Side-chain edits in an antibody Fv against a thioesterase domain-containing protein

The target was a thioesterase domain-containing protein from Alphaproteobacteria.

Target sequence: MDNKKTNTDFLDNGYSIPYPEDPFEMNSGPFYVGEGNNGETIVSLEVTRTQCNSGLVAHGGLLMTLADLAVCHEAIKNLENVRALTVSLTANFLKPADEGTLLKAFPKINHRTKRTAFMEAYILADEEKVFTCTSVIRLISSA

Starting Fv, numbered sequentially along each chain: VH: QVQLVQSGAEVKKPGASVKVSCKAFGYTFTNSAIHWVRQAPGQGLEWVGWILPSDGATNYAQKFQGRVTMTRDTSISTAYMELSRLRSDDTAVYYCARPYDKGTLRFIWGQGTMVTVSS VL: DIQMTQSPSSVSASVGDRVTIACRASESVQKLLNWYQQRPGKAPQLLIYAASRLESGVPSRFSGSGSGTDFTLTINSLQPEDFATYYCQQLVRPPLTFGGGTKLEIK

Structure prediction before any mutation:
């Protein structure tokens, strides 16, 4: 068919859909979670036309959703019976990302208490940084 | 080995309810949604809905809203689908299905439960 | 709702033939599409997931391709056990709709 499909084959490359029952994430994405060479969490997608603004670049809301998913997932992935609630997310949009680019979000825990995770993340578009954020996540026991 | 085992065939009259069970073996029951799909005789597959066993959240196809209720009992790794106010066109085999593992598209299916609705 | 249109609805073929079955979605489902094989009287069985990945134990004569809205299931060199009904299903968002099915019959 074509030889440009390597980045769209996330499921073939060890990525998974983290929350397939989440209607907003599935409608706005889907988004794919994987691991980098050092075990770091990566959340990725390839930008489609319906995820762009009228200028045909990734919508700021798409980048916010990707970042929010990334920090929430990272905050709770090793915890049982805990869900994440975003208290704040402050972002800087650095450069546009065109339709068809591969987005990768890299979340990081700066500090975690029993009830709160202080997070940051950045997003690369084809290896170029386009977005940074900090976020505060409330950790809620779901038992 | 991993499998889904469903309850036996049911014969019901119009207006009654039926409750079909689906027991999971060899899986972490709570890590992904249990889907229900039906197939009328000689017809195609029709998605009914799902239940997420971890918190009981459900999603039903619009056609079944108000008539279907999905529940689960995590202590026995069993999901249930109840369909009320049965009509003759609810005659179908009802299947449960779920992803093999969390975050995958690799579905496995139960053996099906024939529900016959006749006067 | 995402409509899944499957064609043809039936096909007659001989052992050894190559058969192609199409599935079209009313909007993009990316690669979130499964193919199932259903033999008479049996539950559906997963054949291909994520549009192109063969499930464990599925013979290599089966292949899937496509992305977005247009998908194809191909069976090379049909065997007697391949005469069954085939369904596609989108997995992007509820209702998780199926195609209408393609019945593959022996000629």

All complexes described here were modeled, and the binding outcomes drawn from them are predictions rather than measurements.

Round 1. Light-chain Lys31→Gly removed a CDR-L1 side chain that grazed target Thr8 and Asp9. The edit pushed predicted binding sharply downward, and the starting Fv remained the working design. No reliable complex emerged. The lysine's faint contacts hardly explained so large a loss, although glycine may also have loosened the loop.

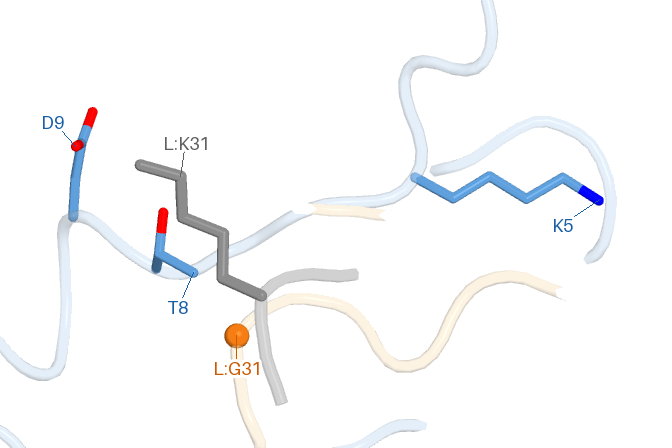
Light-chain Lys31→Gly, with the old side chain in gray, the new residue in orange and target Lys5, Thr8 and Asp9 in blue. The close-ups each come from a single predicted structure, whose polar contacts are dashed; some don't hold up in repeat predictions, and the text doesn't count them.

Round 2. Light-chain Val92→Ile lengthened a CDR-L3 residue that just reached target Met26. The model indicated a stronger interface, and the edit entered the working design. Isoleucine packed against target Pro30, while light-chain Leu32 lost its contact with that proline. The extra carbon probably brought a nonpolar surface within better reach of the ring.

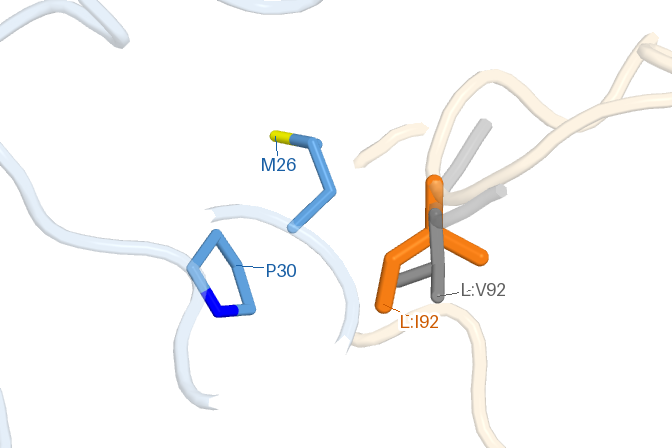
Light-chain Val92→Ile beside target Met26 and Pro30.

Round 3. Heavy-chain Thr30→Gln was paired with light-chain Lys31→Gly. The threonine, in CDR-H1, brushed target Asn81, and the lysine now rested against target Thr8. The computed verdict was greatly reduced binding, and neither edit was kept. The Fv could not be placed with confidence. Glycine had done similar harm alone, so the glutamine need not have contributed.

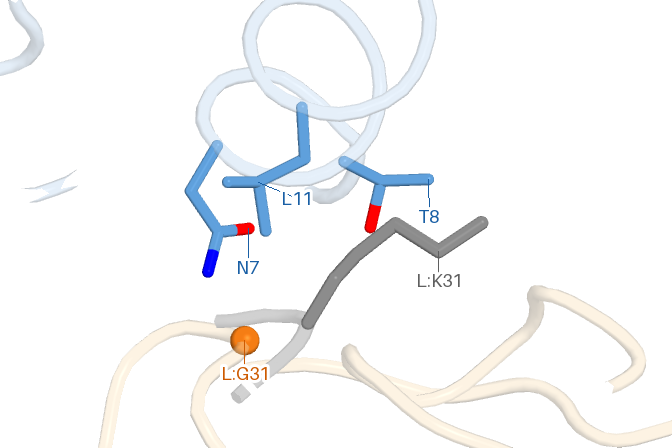
Light-chain Lys31→Gly near target Asn7, Thr8 and Leu11.

Round 4. Heavy-chain Trp50→His put a smaller ring in CDR-H2, where tryptophan lay against target Glu21. When introduced, the edit severely impaired predicted binding and was set aside. The model found no convincing arrangement of the partners. The broad indole probably supplied a packing surface that the more polar imidazole could not match.

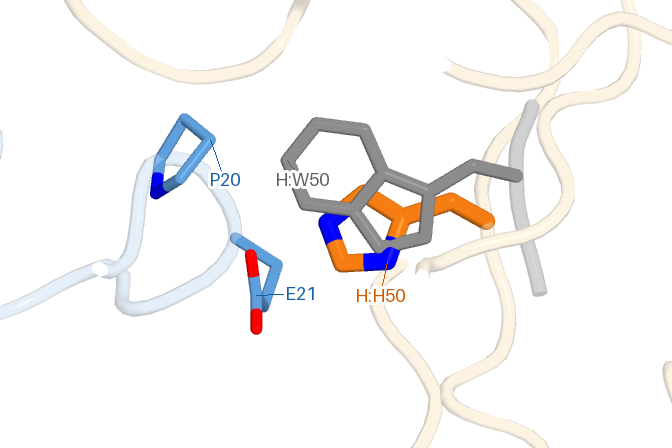
Heavy-chain Trp50→His with target Pro20 and Glu21.

Round 5. Light-chain Arg53→Tyr replaced a CDR-L2 residue in marginal contact with target Leu11 and Asp12. With this edit, predicted affinity fell steeply, and arginine stayed. Tyrosine both packed against Asp12 and hydrogen-bonded to it, so the contacts did not explain the fall. Losing a positive charge beside an acidic residue was one possible cause.

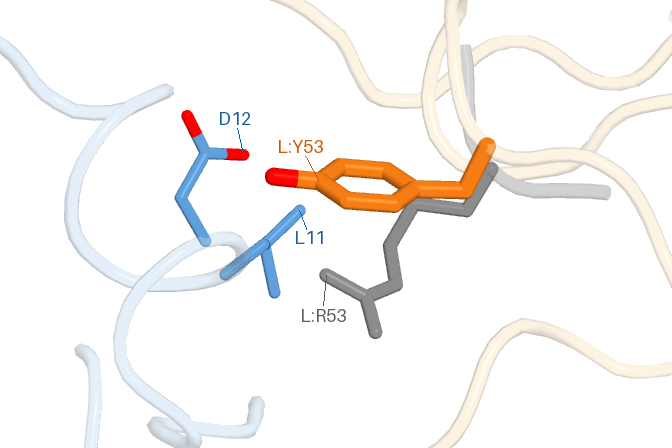
Light-chain Arg53→Tyr beside target Leu11 and Asp12.

Round 6. Heavy-chain Asp55→Phe came together with light-chain Arg53→Lys. The aspartate, in CDR-H2, had no lasting target contact, and the arginine skimmed target Leu11 and Asp12. The pair pushed predicted binding upward and was carried forward. Phenylalanine packed against target Arg83 and Ser142, lysine hydrogen-bonded to the Leu11 backbone, and light-chain Arg93 gained contact with target Asn27. The ring may have covered unused surface while lysine preserved a useful charge, but neither edit was tested alone.

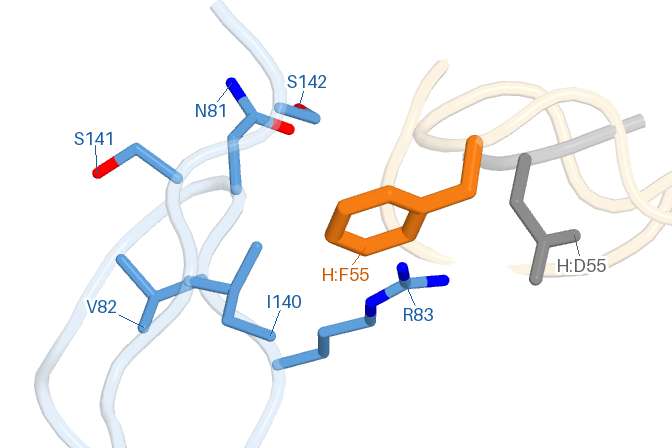
Heavy-chain Asp55→Phe among target residues including Asn81, Arg83, Ile140 and Ser142.

Round 7. Light-chain Ile92→Met exchanged the branched side chain on target Pro30 for a flexible one. According to the model, the interface remained about as strong, and the working design kept isoleucine. Methionine still covered Pro30, suggesting that either nonpolar shape could serve. Light-chain Leu32 and Arg93 lost their respective contacts with target Ile17 and Asn27, at no evident net cost.

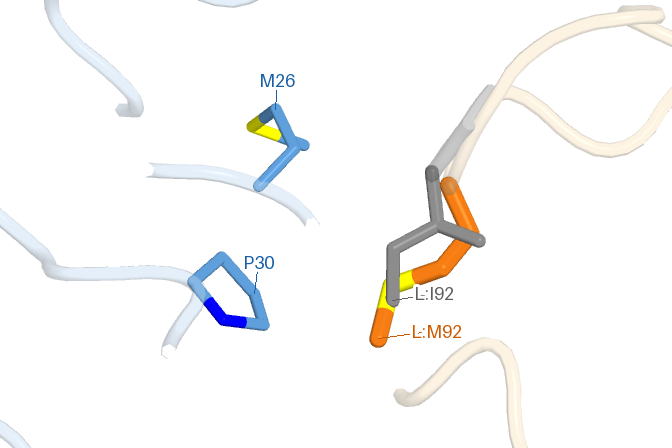
Light-chain Ile92→Met with target Met26 and Pro30.

Round 8. Heavy-chain Trp50→Asn substituted a small amide for the indole against target Glu21. The verdict was much weaker predicted binding, and tryptophan was retained. No dependable binding geometry was found. Asparagine can donate hydrogen bonds to a carboxylate, but, as with histidine, polarity apparently could not make up for lost bulk.

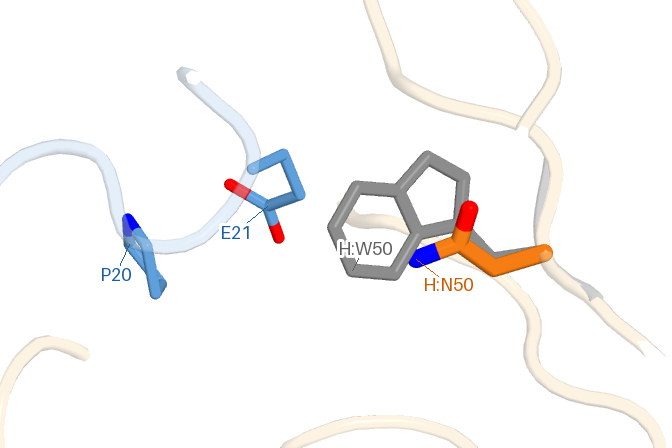
Heavy-chain Trp50→Asn, laid onto the earlier design's pose, near target Pro20 and Glu21.

Round 9. Heavy-chain Ala33→Tyr enlarged a CDR-H1 residue that packed against target Glu21 and hydrogen-bonded to it through its own backbone. In this binder, the edit badly impaired modeled binding and was dropped. The complex could no longer be predicted reliably. A backbone hydrogen bond requires close approach, which probably left no room for a phenol ring.

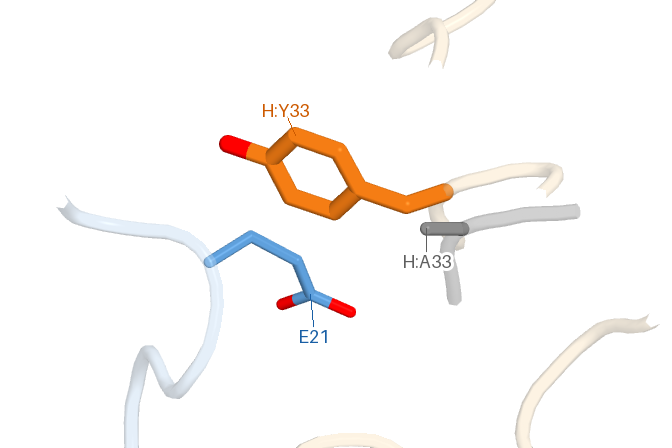
Heavy-chain Ala33→Tyr beside target Glu21.

Round 10. Light-chain Lys31→Phe replaced a lysine that lay against target Thr8 and by now formed a salt bridge with target Asp12. With phenylalanine, expected affinity fell, so lysine stayed. The ring packed against target Asn7, Thr8 and Tyr32, and the surrounding contacts shifted. Light-chain Lys53 took up a salt bridge to Asp12, and heavy-chain Gly103 formed a backbone-to-backbone hydrogen bond with target Ile17, which lost contact with light-chain Leu32. Light-chain Gln30 traded Asn7 and Tyr32 for a hydrogen bond to the backbone of target Gly29. The new interactions seemingly did not repay those displaced.

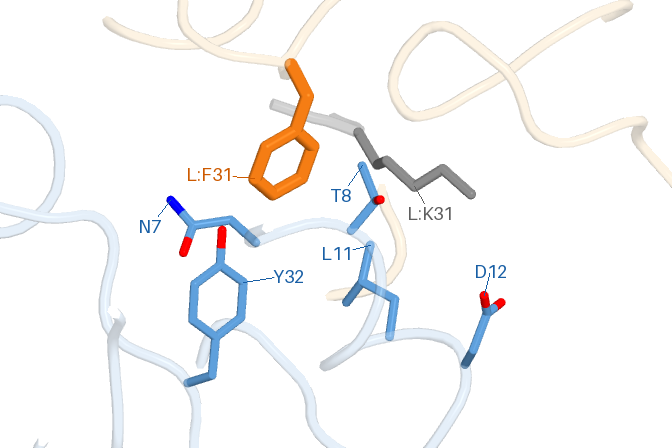
Light-chain Lys31→Phe among target Asn7, Thr8, Leu11, Asp12 and Tyr32.

Round 11. Heavy-chain Leu52→His/Phe55→Gln made CDR-H2 more polar where leucine met target Glu21 and phenylalanine met target Arg83 and Ser142. The edits drove predicted binding far downward and were discarded. The model gave no trustworthy placement of the Fv. Lost nonpolar packing was a plausible cause, though it could not be assigned to either position.

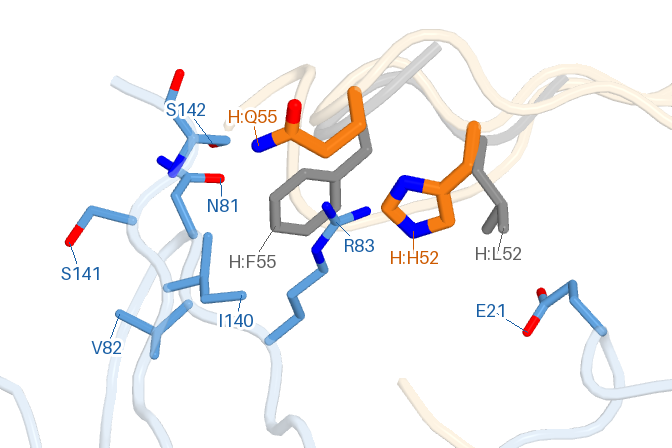
Heavy-chain Leu52→His/Phe55→Gln, laid onto the earlier design's pose, with target residues including Glu21, Arg83 and Ser142.

Round 12. Heavy-chain Thr30→His/Trp50→Lys changed the threonine grazing target Asn81 and the tryptophan against target Glu21. The model reported a greatly weakened interface, and the working design stood. Histidine found no steady partner, whereas lysine formed a salt bridge with Glu21 and heavy-chain His35 added a hydrogen bond to it. However, heavy-chain Ala33 lost its backbone bond to that glutamate, and heavy-chain Phe55 left target Ser142. Charge pairing seemed a poor substitute for the original fit, although an effect of the new histidine could not be excluded.

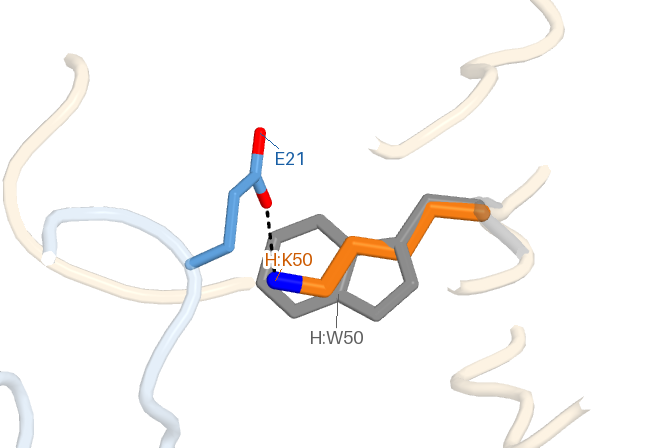
Heavy-chain Trp50→Lys beside target Glu21, with the old binder laid onto the new pose.

Round 13. Heavy-chain Leu52→Ile accompanied light-chain Lys53→Ser. The leucine touched target Glu21, and the lysine hydrogen-bonded to the backbone of target Leu11. The predicted verdict was reduced binding, and both edits were left behind. Isoleucine maintained the Glu21 contact, but serine lost the hydrogen bond and only brushed target Asp12. Lysine's reach and charge may have been missed, though altered branching at heavy-chain position 52 could also have mattered.

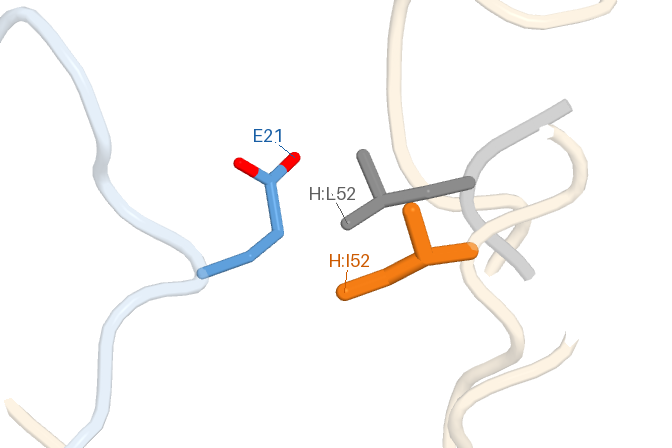
Heavy-chain Leu52→Ile next to target Glu21.

Round 14. Heavy-chain Ala33→Lys placed a long, positive side chain where alanine held target Glu21 through packing and a backbone hydrogen bond. Once introduced, it severely impaired computed binding, and alanine was kept. No credible complex formed in the model despite the complementary charge. Together with the tyrosine result, this suggested that space was the limiting factor.

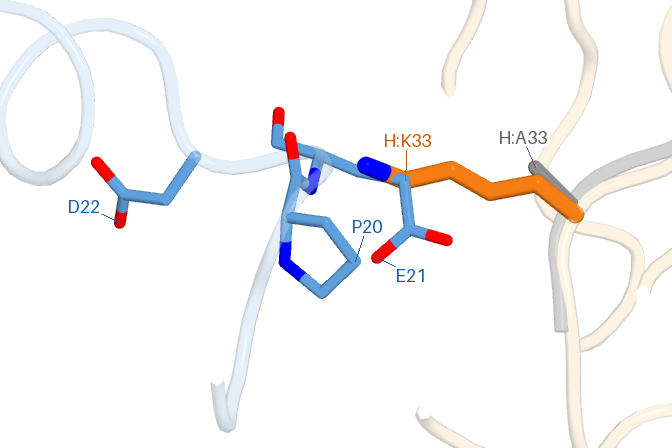
Heavy-chain Ala33→Lys, laid onto the earlier design's pose, near target Pro20, Glu21 and Asp22.

Round 15. Heavy-chain Ser54→Tyr was combined with light-chain Lys53→Phe. The serine, in CDR-H2, lightly touched target Asn81 and Ser142, while the lysine bonded to the backbone of target Leu11. With both rings present, predicted affinity dropped sharply, and neither was adopted. The binding mode became uncertain. Phenylalanine's side chain could not donate lysine's hydrogen bond, and tyrosine may have crowded its neighbors, but the effects were not separated.

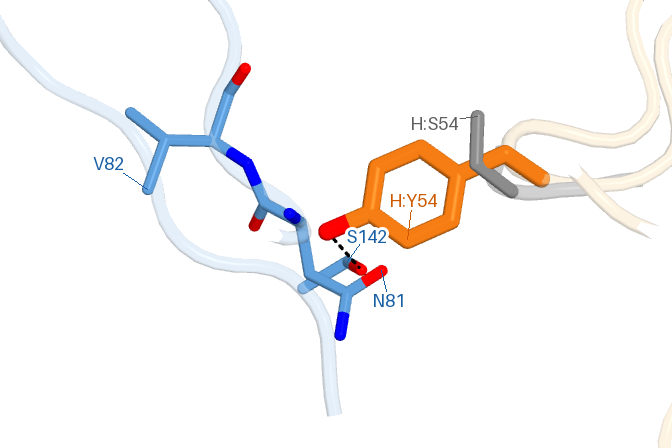
Heavy-chain Ser54→Tyr with target Asn81, Val82 and Ser142.

Round 16. Light-chain Pro94→Met altered a CDR-L3 residue with no persistent target contact. The edit moved predicted binding upward and joined the working design. Methionine itself only grazed target Pro20. However, light-chain Leu32 regained target Pro30, and light-chain Arg93 exchanged its contact with target Asn27 for a hydrogen bond to the backbone of target Met26. Heavy-chain Leu52 ceased packing against target Glu21. The benefit was probably indirect, with the removal of proline's constraint letting nearby residues settle differently.

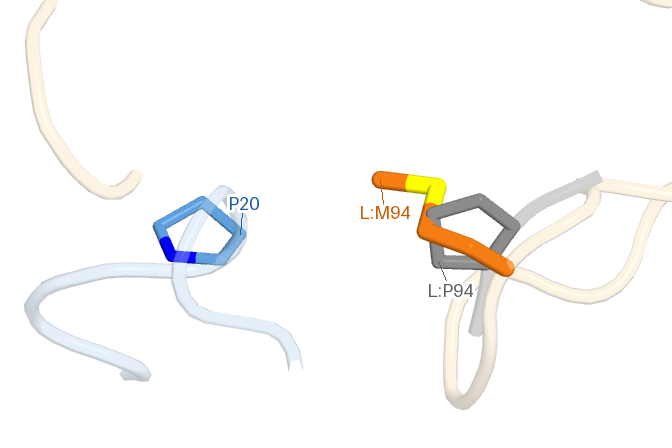
Light-chain Pro94→Met beside target Pro20.

Round 17. Light-chain Lys31→Ala/Leu32→Phe changed adjacent CDR-L1 residues. Lysine contacted target Thr8 and paired with Asp12, while leucine nestled among target Leu11, Ile17 and Pro30. The model indicated a far weaker interface, and the working design was unchanged. No well-defined complex was obtained. Alanine could not form the salt bridge, and phenylalanine may have overfilled the nonpolar patch, so either edit could have been responsible.

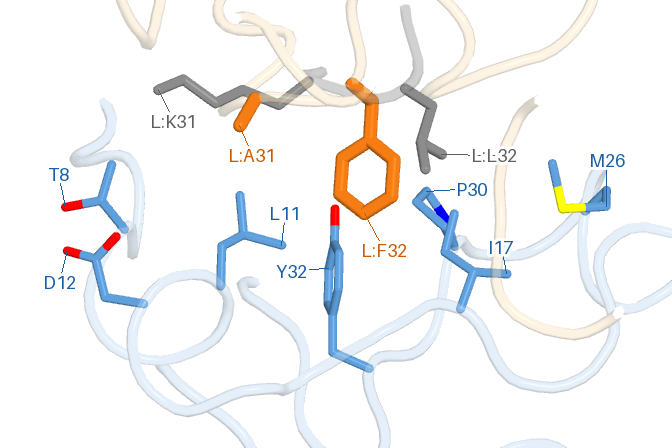
Light-chain Lys31→Ala/Leu32→Phe among target residues including Thr8, Leu11, Asp12, Ile17 and Pro30.

The best design overall was that of round 16, which was predicted to bind far better than the starting Fv. It carried heavy-chain Asp55→Phe and light-chain Arg53→Lys/Val92→Ile/Pro94→Met.

Final Fv: VH: QVQLVQSGAEVKKPGASVKVSCKAFGYTFTNSAIHWVRQAPGQGLEWVGWILPSFGATNYAQKFQGRVTMTRDTSISTAYMELSRLRSDDTAVYYCARPYDKGTLRFIWGQGTMVTVSS VL: DIQMTQSPSSVSASVGDRVTIACRASESVQKLLNWYQQRPGKAPQLLIYAASKLESGVPSRFSGSGSGTDFTLTINSLQPEDFATYYCQQLIRMPLTFGGGTKLEIK

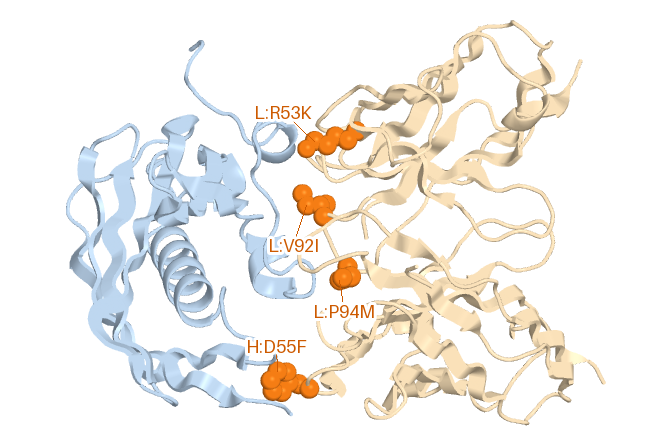
The final complex, with the target in pale blue, the binder in pale orange and side chains differing from the start as orange spheres.

On the heavy chain, the predictions favored a close fit around target Glu21, with a small residue at position 33 offering its backbone and a broad aromatic at position 50. Phenylalanine at position 55, against target Arg83 and Ser142, was also favored, though only as part of a pair of edits.

On the light chain, they favored lysines at positions 31 and 53, reaching target Asp12 and the Leu11 backbone respectively. The target's nonpolar patch of Leu11, Ile17 and Pro30 was met by leucine at position 32, with isoleucine or methionine at position 92 on Pro30. Methionine was preferred to proline at position 94.

The predictions disfavored enlarging heavy-chain Ala33, replacing heavy-chain Trp50 with smaller polar residues, and removing the positive side chains near target Asp12. An added hydrogen bond or salt bridge did not ensure better predicted binding, particularly when it displaced existing contacts.